Our target was bL21, a protein of the large subunit of the bacterial ribosome. The site in question was a set of its strands and their adjoining loops, and the binder was a nanobody. Every structure and binding outcome here was a computed prediction, with no affinity measurement behind it.

The target sequence: MYAIIKTGGKQYCVEEGKQITIEKLPIAENGEVAFDQVLMVSGDTVKIGQPFVEGAKVTAKVLEHGKDKKIRIFKYKAKSNYRRRQGHRQPFTKVQIEKIEG

The starting nanobody: QVQLVETGGGLVQPGGSLRLSCTASGFISDYYEEHWVRQAPGKGLEWLSGIRGDDGPPFYADSVKGRFTISRDNAKNTLYLQMNSLQPDDTAVYFCAKLALETEGEVELYWGQGTQVTVSS

Folding the sequences together gives this model.
């Protein structure tokens, strides 16, 4: 069973007991968080949100915050004017998914 | 940009059959799940059937089990829904939805624009 949550403008596939890295949250380490913007819950059957599944939530524990270093990748176009870093450095939060309800 | 297009809808008599198709255009990504969903007039979305990209068996909502069959033709990048024994309460707009796996655990849920199915004598 897994769910699709929306947080920080992005969508993530989450499963109970798994860890994911998402856009940074303002929750202290070891804090609890509930995601109520659930787009889909997929188990024996599927629940689809409009846009969110009513009454669904995903609870998680904040494990850590950080800021990854990213490899600079130059995209070819015009060398001096098109230098774009793939995997641009963003603050992140790592969470462990505890429970999917819905 | 990925675009999903449903076809095969129309007017059918009770007890009749239709086959819906959903063809993806644009750059193909790996789809994690593919589904059929419908919305009857004045109602919310109802999930009908799905296929998971791990070669798991198709699965169905109880309301359509035994009457509807989902299938996929990867060579044509097309998802199908064979609908048999249609009844007036199967009247709805039918959508395909495809969950694409992105990088680093991110996903994207794509929707088609829908095709109308009307079951009436």
């Amino acid at each position: 069973m897994y769910a699709i949550i929306k947080t920080g403008g992005k969508q993530y596939c989450v499963e109970e007991g798994k860890q994911i890295t998402i856009e940074k949250l303002p929750i202290a380490e070891n804090g609890e968080v509930a995601f109520d913007q659930v787009l889909m819950v997929s188990g024996d059957t599927v629940k689809i949100g409009q846009p969110f599944v009513e009454g669904a939530k995903v609870t998680a524990k904040v494990l850590e915050h950080g800021k990854d270093k990213k490899i600079r990748i130059f995209k070819y176009k015009a060398k001096s004017n098109y230098r774009r870093r793939q995997g641009h450095r963003q603050p992140f939060t790592k969470v462990q998914i505890e429970k999917i309800e819905g | 940009q990925v675009q999903l297009v449903e076809t095969g809808g129309g007017l059918v008599q009770p007890g009749g059959s239709l086959r819906l198709s959903c063809t993806a255009s644009g750059f193909i990504s790996d789809y994690y799940e593919e589904h059929w969903v419908r919305q009857a007039p004045g109602k919310g979305l109802e999930w009908l059937s799905g296929i998971r990209g791990d070669d798991g068996p198709p699965f169905y909502a109880d309301s359509v089990k035994g009457r509807f069959t989902i299938s996929r033709d990867n060579a044509k990048n097309t998802l199908y829904l064979q609908m048999n024994s249609l009844q007036p309460d199967d009247t709805a707009v039918y959508f395909c939805a495809k969950l694409a796996l992105e990088t680093e655990g991110e996903v994207e849920l794509y929707w088609g624009q829908g095709t109308q199915v009307t079951v009436s004598s």

Numbering ran sequentially along each chain, without an antibody scheme. On the target, the site took in Tyr2 and Ile4, strand segments from Gln11 to Cys13 and Gln19 to Thr21, and much of the stretch from Met40 to Gln50. Each round made one or more swaps in the incumbent, the best design so far, beginning with the starting nanobody.

## Round 1: Val107Ser

The short version for Val107Ser: much worse predicted binding. In the incumbent, this CDR3 valine rested against target Ile4, Gln11 and Tyr12, and its backbone hydrogen-bonded to that of Gln11. With serine, the nanobody could not be placed reliably on the target. A small polar side chain probably could not replace valine's nonpolar surface.

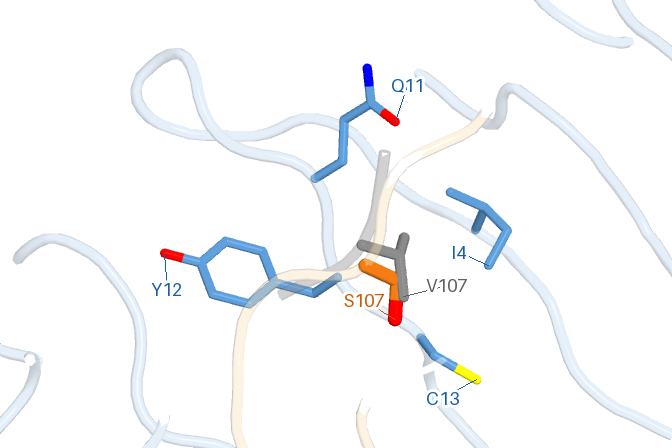
Val107Ser, with the old side chain in gray, the new one in orange, and target Ile4, Gln11, Tyr12 and Cys13 in blue. Each close-up shows one of several predicted models, with close polar atoms joined by dashes; the text follows the consensus of the predictions, so the two can differ.

## Round 2: Glu33Tyr + Leu109Thr

The predicted effect of Glu33Tyr + Leu109Thr on binding was strongly negative. Glu33, in CDR1, had lain against target Tyr2 and hydrogen-bonded to both Tyr2 and Ser42, while Leu109, in CDR3, had only grazed target Gln11. The variant gave no trustworthy complex, and this round alone could not divide the blame.

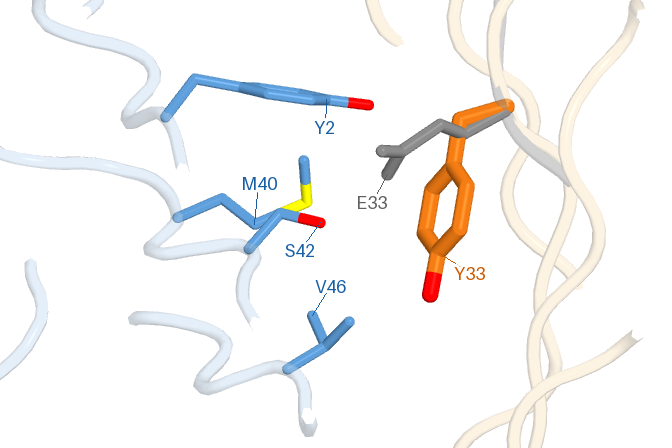
Glu33Tyr, with the variant laid onto the earlier pose, beside target Tyr2, Met40, Ser42 and Val46.

## Round 3: Glu33Tyr

Grafting Glu33Tyr alone onto the incumbent loosened its predicted grip. The tyrosine still touched target Tyr2, but glutamate's hydrogen bonds were gone and the nanobody shifted. Binder Tyr32 now met target Cys13, binder His35 hydrogen-bonded to target Tyr2, and binder Val37 reached target Ile48. In exchange, binder Leu45 and Gly105 lost their backbone hydrogen bonds to target Gln50 and Cys13, respectively, and binder Phe59 left target Val46.

The ring seemed a poor fit for the original pose. The loss was milder than in round 2, suggesting that Leu109Thr had added harm, at least alongside this tyrosine.

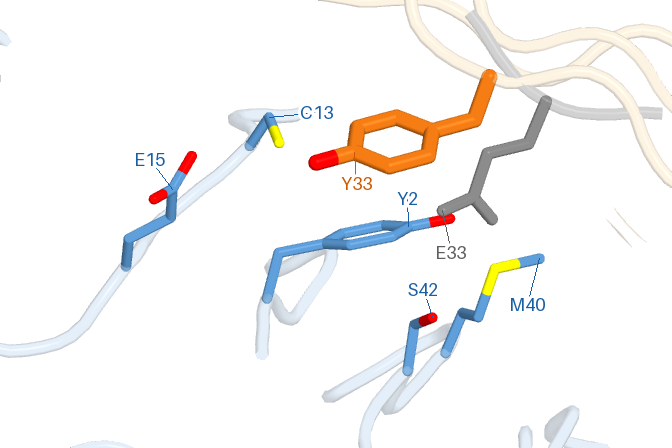
Glu33Tyr with target Tyr2, Cys13, Glu15, Met40 and Ser42.

## Round 4: Arg52Lys

The Arg52Lys variant's modelled grip was about as tight as before. In CDR2, arginine had hydrogen-bonded to target Ser42 and the backbone of Gly43. Lysine kept the positive charge but merely brushed target Tyr2. Those hydrogen bonds were apparently dispensable, though with nothing gained, the incumbent stayed.

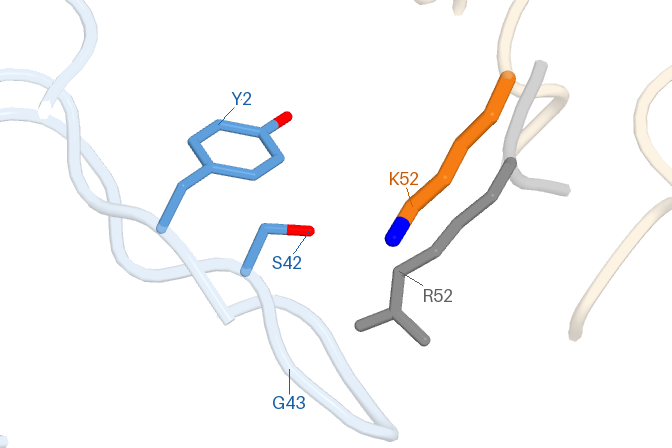
Arg52Lys near target Tyr2, Ser42 and Gly43.

## Round 5: Val107Tyr

Val107Tyr, in short, was predicted to bind far more weakly. No dependable pose emerged to compare with valine's seat against target Ile4, Gln11 and Tyr12. Tyrosine offered plenty of nonpolar surface, so the trouble may have been its bulk, so close to where the two backbones paired.

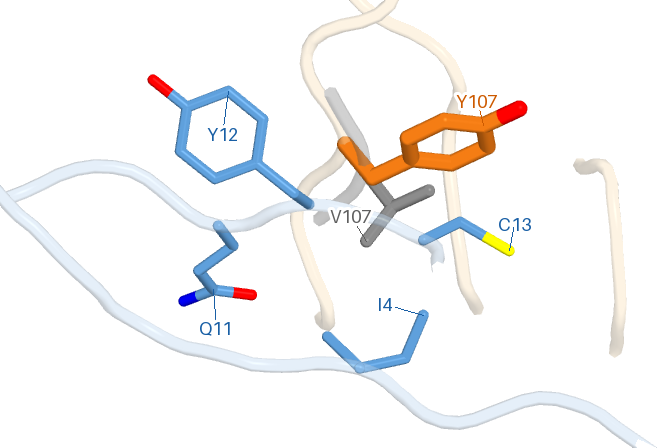
Val107Tyr among target Ile4, Gln11, Tyr12 and Cys13.

## Round 6: Glu108Arg

The computed effect of Glu108Arg on binding was roughly neutral. This CDR3 residue skimmed target Gln11 both before and after the swap. Reversing a charge to so little effect suggested a side chain at the margin of the interface, and the swap was not kept.

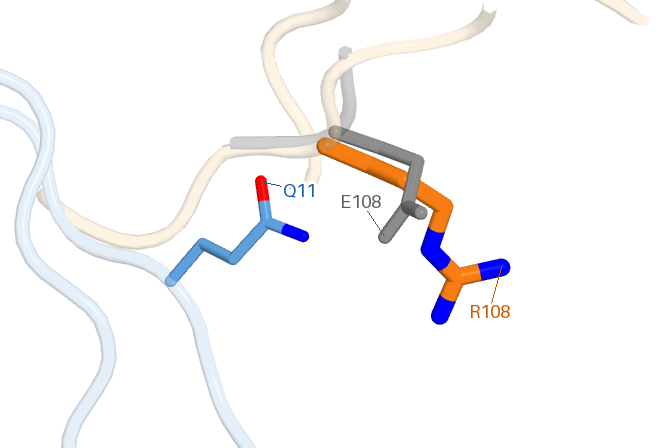
Glu108Arg beside target Gln11.

## Round 7: Glu33Ser

Putting Glu33Ser into the incumbent left its predicted grip essentially unchanged. Serine gave up the packing against target Tyr2 and the hydrogen bond to target Ser42, but still hydrogen-bonded to Tyr2. Set beside round 3, that hinted that the bond to Tyr2 mattered more than glutamate's length or charge. Glutamate stayed.

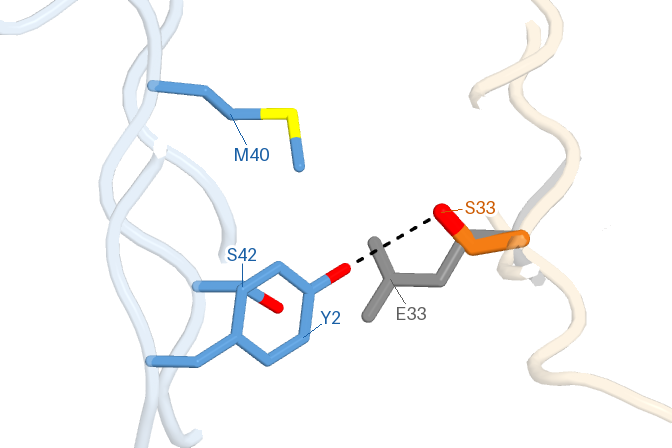
Glu33Ser with target Tyr2, Met40 and Ser42.

## Round 8: Glu108Asp

The Glu108Asp variant's expected grip was neither appreciably tighter nor looser. The shorter acid lost even the glancing contact with target Gln11 and found no lasting partner. As with arginine, little seemed to depend on this side chain, and the incumbent stood.

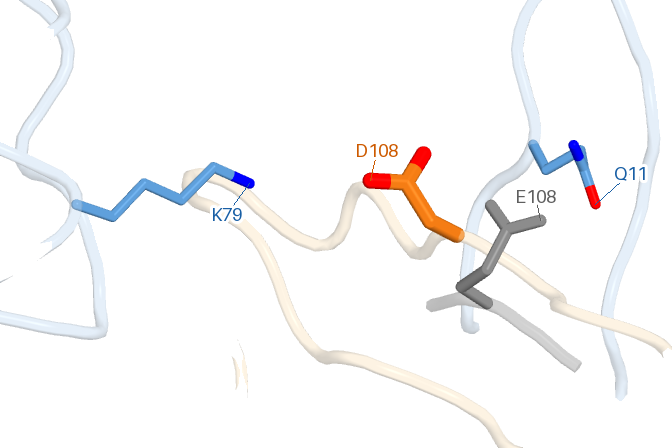
Glu108Asp with target Gln11 and Lys79.

## Round 9: Glu33Leu + Phe59Arg

The verdict on Glu33Leu + Phe59Arg: worse predicted binding. Leucine lay against target Tyr2 and Met40, but its side chain could not hydrogen-bond. In CDR2, Phe59 had covered target Asp44 and Val46, whereas arginine instead hydrogen-bonded to target Ser42 and the backbone of Gly43. The cost could have come from the lost polar contacts, the lost aromatic packing, or both. Neither swap was kept.

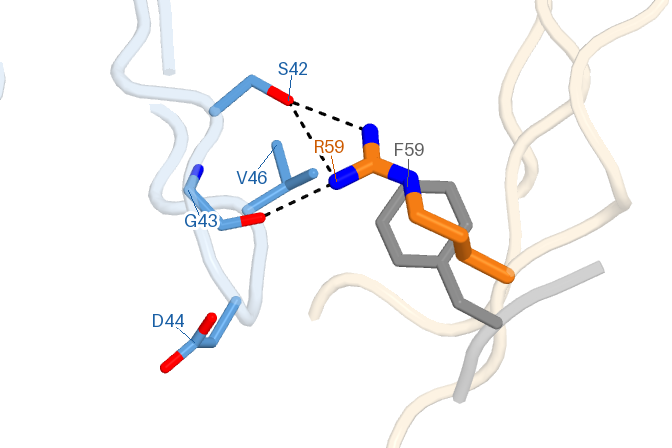
Phe59Arg near target Ser42, Gly43, Asp44 and Val46.

## Round 10: Val107His

The predicted effect of Val107His on binding was severely negative. Valine's fit against target Ile4, Gln11 and Tyr12 again gave way to a complex too uncertain to interpret. Serine, tyrosine and histidine had now all fared badly, which suggested a need for something both compact and nonpolar. Valine's preference for an extended backbone may also have helped it pair with the target strand.

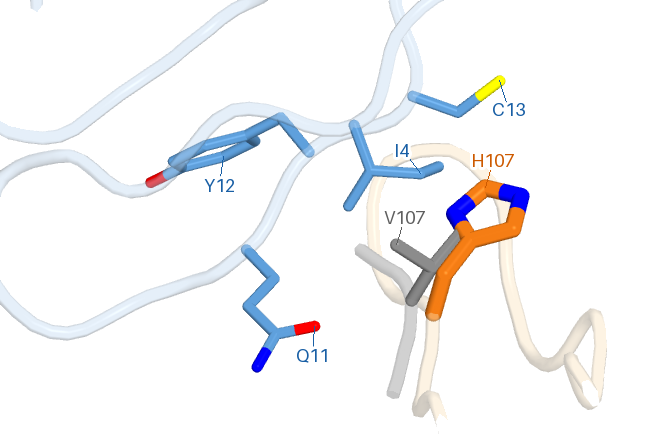
Val107His among target Ile4, Gln11, Tyr12 and Cys13.

## Round 11: Glu33Asp

Grafting Glu33Asp onto the incumbent left its modelled grip much the same. Aspartate no longer bonded to target Ser42, but it kept both the hydrogen bond and the packing with target Tyr2. The two tolerated replacements at this position thus shared that bond. The starting nanobody remained the incumbent.

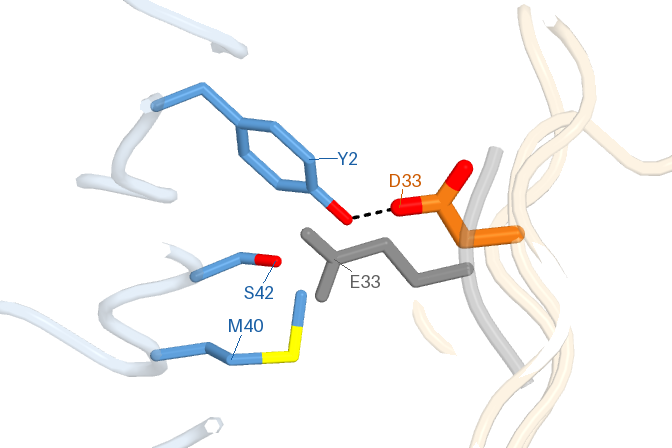
Glu33Asp beside target Tyr2, Met40 and Ser42.

## Round 12: Gly105Tyr

The Gly105Tyr variant's predicted grip was tighter than before. This CDR3 glycine had offered only a backbone-to-backbone hydrogen bond with target Cys13. Tyrosine preserved it and laid a side chain against target Ile20 and Thr21. The gain plausibly came from covering more strand surface, perhaps helped by a less flexible loop. This variant became the incumbent.

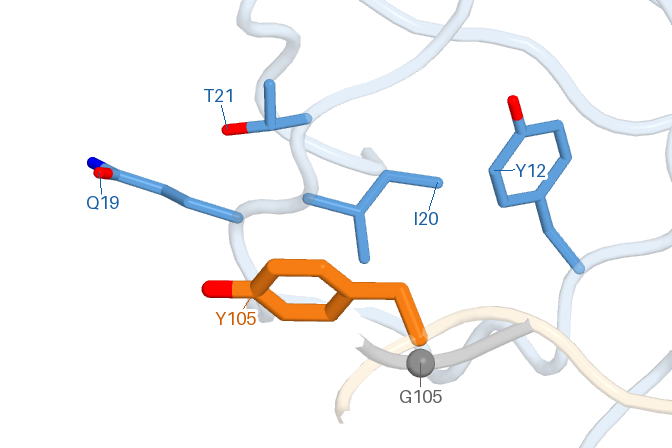
Gly105Tyr with target Tyr12, Gln19, Ile20 and Thr21.

## Round 13: Leu101Tyr

The short version for Leu101Tyr: better predicted binding. Leucine at this CDR3 position had made no persistent contact, whereas tyrosine settled against target Cys13. Elsewhere, binder Tyr105 gained a hydrogen bond to the backbone of target Thr21, while binder Tyr32 and Glu106 stopped packing against target Tyr2 and Lys10, respectively. An aromatic ring next to cysteine's polarizable sulfur was a plausible benefit, though the surrounding adjustments may have contributed too. Both new tyrosines were carried forward.

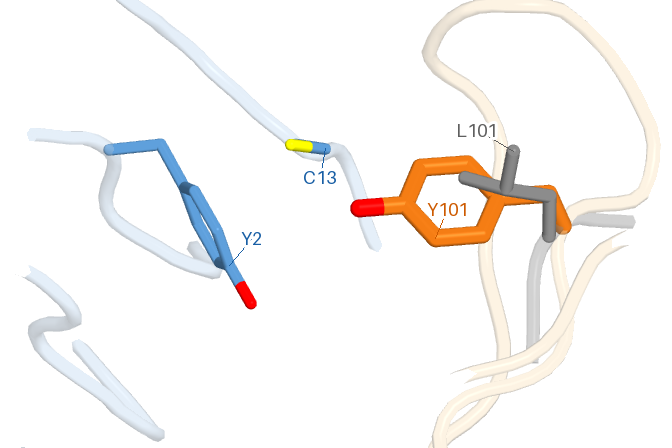
Leu101Tyr near target Tyr2 and Cys13.

## Round 14: Thr103Ser + Glu106Ile

The computed effect of Thr103Ser + Glu106Ile on binding was about neutral. In CDR3, Thr103 had grazed target Ile73 and Phe74, and serine grazed only the latter. Isoleucine at binder position 106 gave up a salt bridge to target Lys10 but stayed against target Tyr12. Either that bridge was worth little or something in the pair of swaps offset its loss. The incumbent stayed.

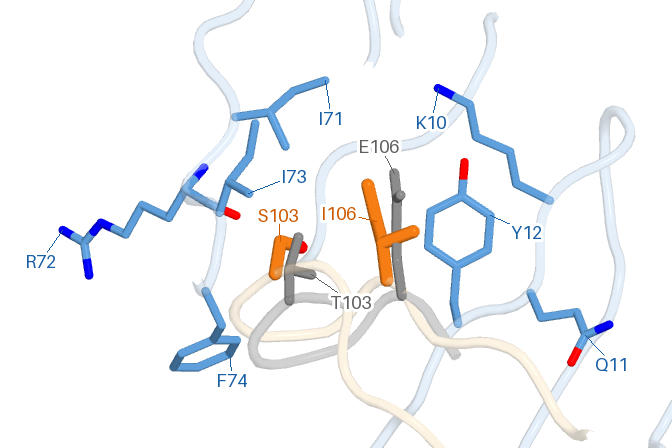
Thr103Ser + Glu106Ile with target Lys10 to Tyr12 and Ile71 to Phe74.

## Round 15: Ile28Lys + Glu34Asp

Adding Ile28Lys + Glu34Asp to the incumbent improved its predicted grip. Both swaps lay in CDR1. Ile28 had leaned on target Lys77, lysine made no lasting contact, and binder position 34 had none before or after. Elsewhere, binder Trp47 gained packing against target Ile48 and binder Arg52 a hydrogen bond to target Tyr2, while binder Leu99 lost contact with that tyrosine.

The swapped residues' own contacts did not explain the gain, and neither swap could be credited alone. Both went forward.

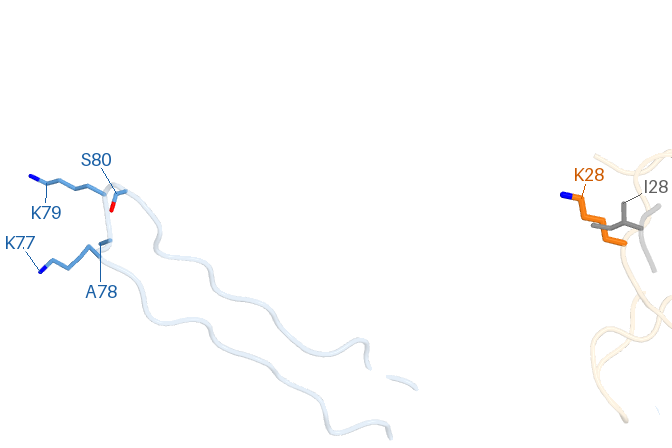
Ile28Lys with target Lys77, Ala78, Lys79 and Ser80.

## Round 16: Tyr105Gly

The Tyr105Gly variant's modelled grip was looser than before. Glycine retained the backbone bond with target Cys13, but lost tyrosine's packing against target Tyr12 and Ile20 and its hydrogen bond to the Thr21 backbone. Binder Arg52 also lost its bond to target Tyr2. This reversal supported the reading of round 12, that the side chain added something beyond backbone pairing. Tyrosine stayed.

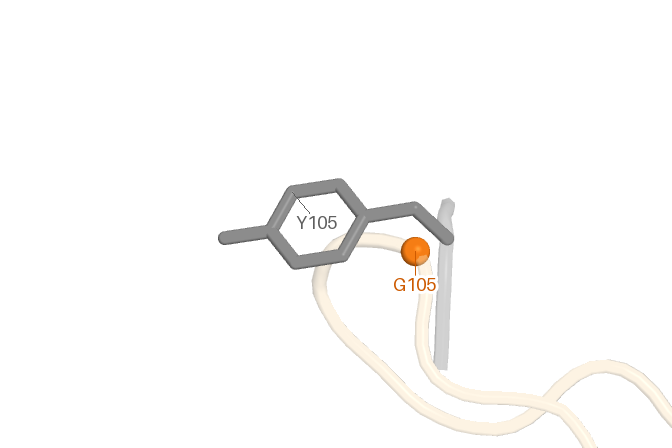
Tyr105Gly, with the old binder laid onto the new pose and no target residue near enough to be drawn.

## The overall best design

The incumbent from round 15 was the overall best. It carried Ile28Lys + Glu34Asp + Leu101Tyr + Gly105Tyr and was predicted to bind far better than the start, through a confidently modelled interface.

Its sequence: QVQLVETGGGLVQPGGSLRLSCTASGFKSDYYEDHWVRQAPGKGLEWLSGIRGDDGPPFYADSVKGRFTISRDNAKNTLYLQMNSLQPDDTAVYFCAKLAYETEYEVELYWGQGTQVTVSS

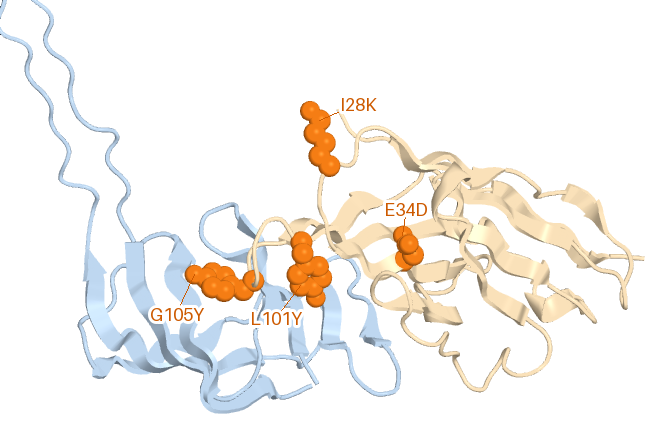
The whole final complex, with the target in pale blue, the binder in pale orange, and side chains that differ from the start as orange spheres.

So what did this target want from a binder? The predictions favored a CDR3 whose backbone paired with target Gln11 and Cys13, with a compact, nonpolar valine at binder position 107. They also favored tyrosines at binder positions 101 and 105, the first against target Cys13 and the second reaching target Tyr12, Ile20 and Thr21. At binder position 33, they accepted glutamate, aspartate or serine, each hydrogen-bonded to target Tyr2. Binder Lys28 and Asp34 were favored as a pair, for unclear reasons.

Around these positions, the binder's framework residues Val37, Leu45, Trp47 and Trp111 gathered on target Ile48, binder Phe59 covered target Asp44 and Val46, and binder Leu99 met target Ile4, although none of these was swapped alone. Binder positions 52, 103, 106 and 108 tolerated the swaps tried.

The predictions argued against serine or an aromatic ring at binder position 107, tyrosine at 33, especially with threonine at 109, the combination of Leu33 and Arg59, and a bare glycine at 105.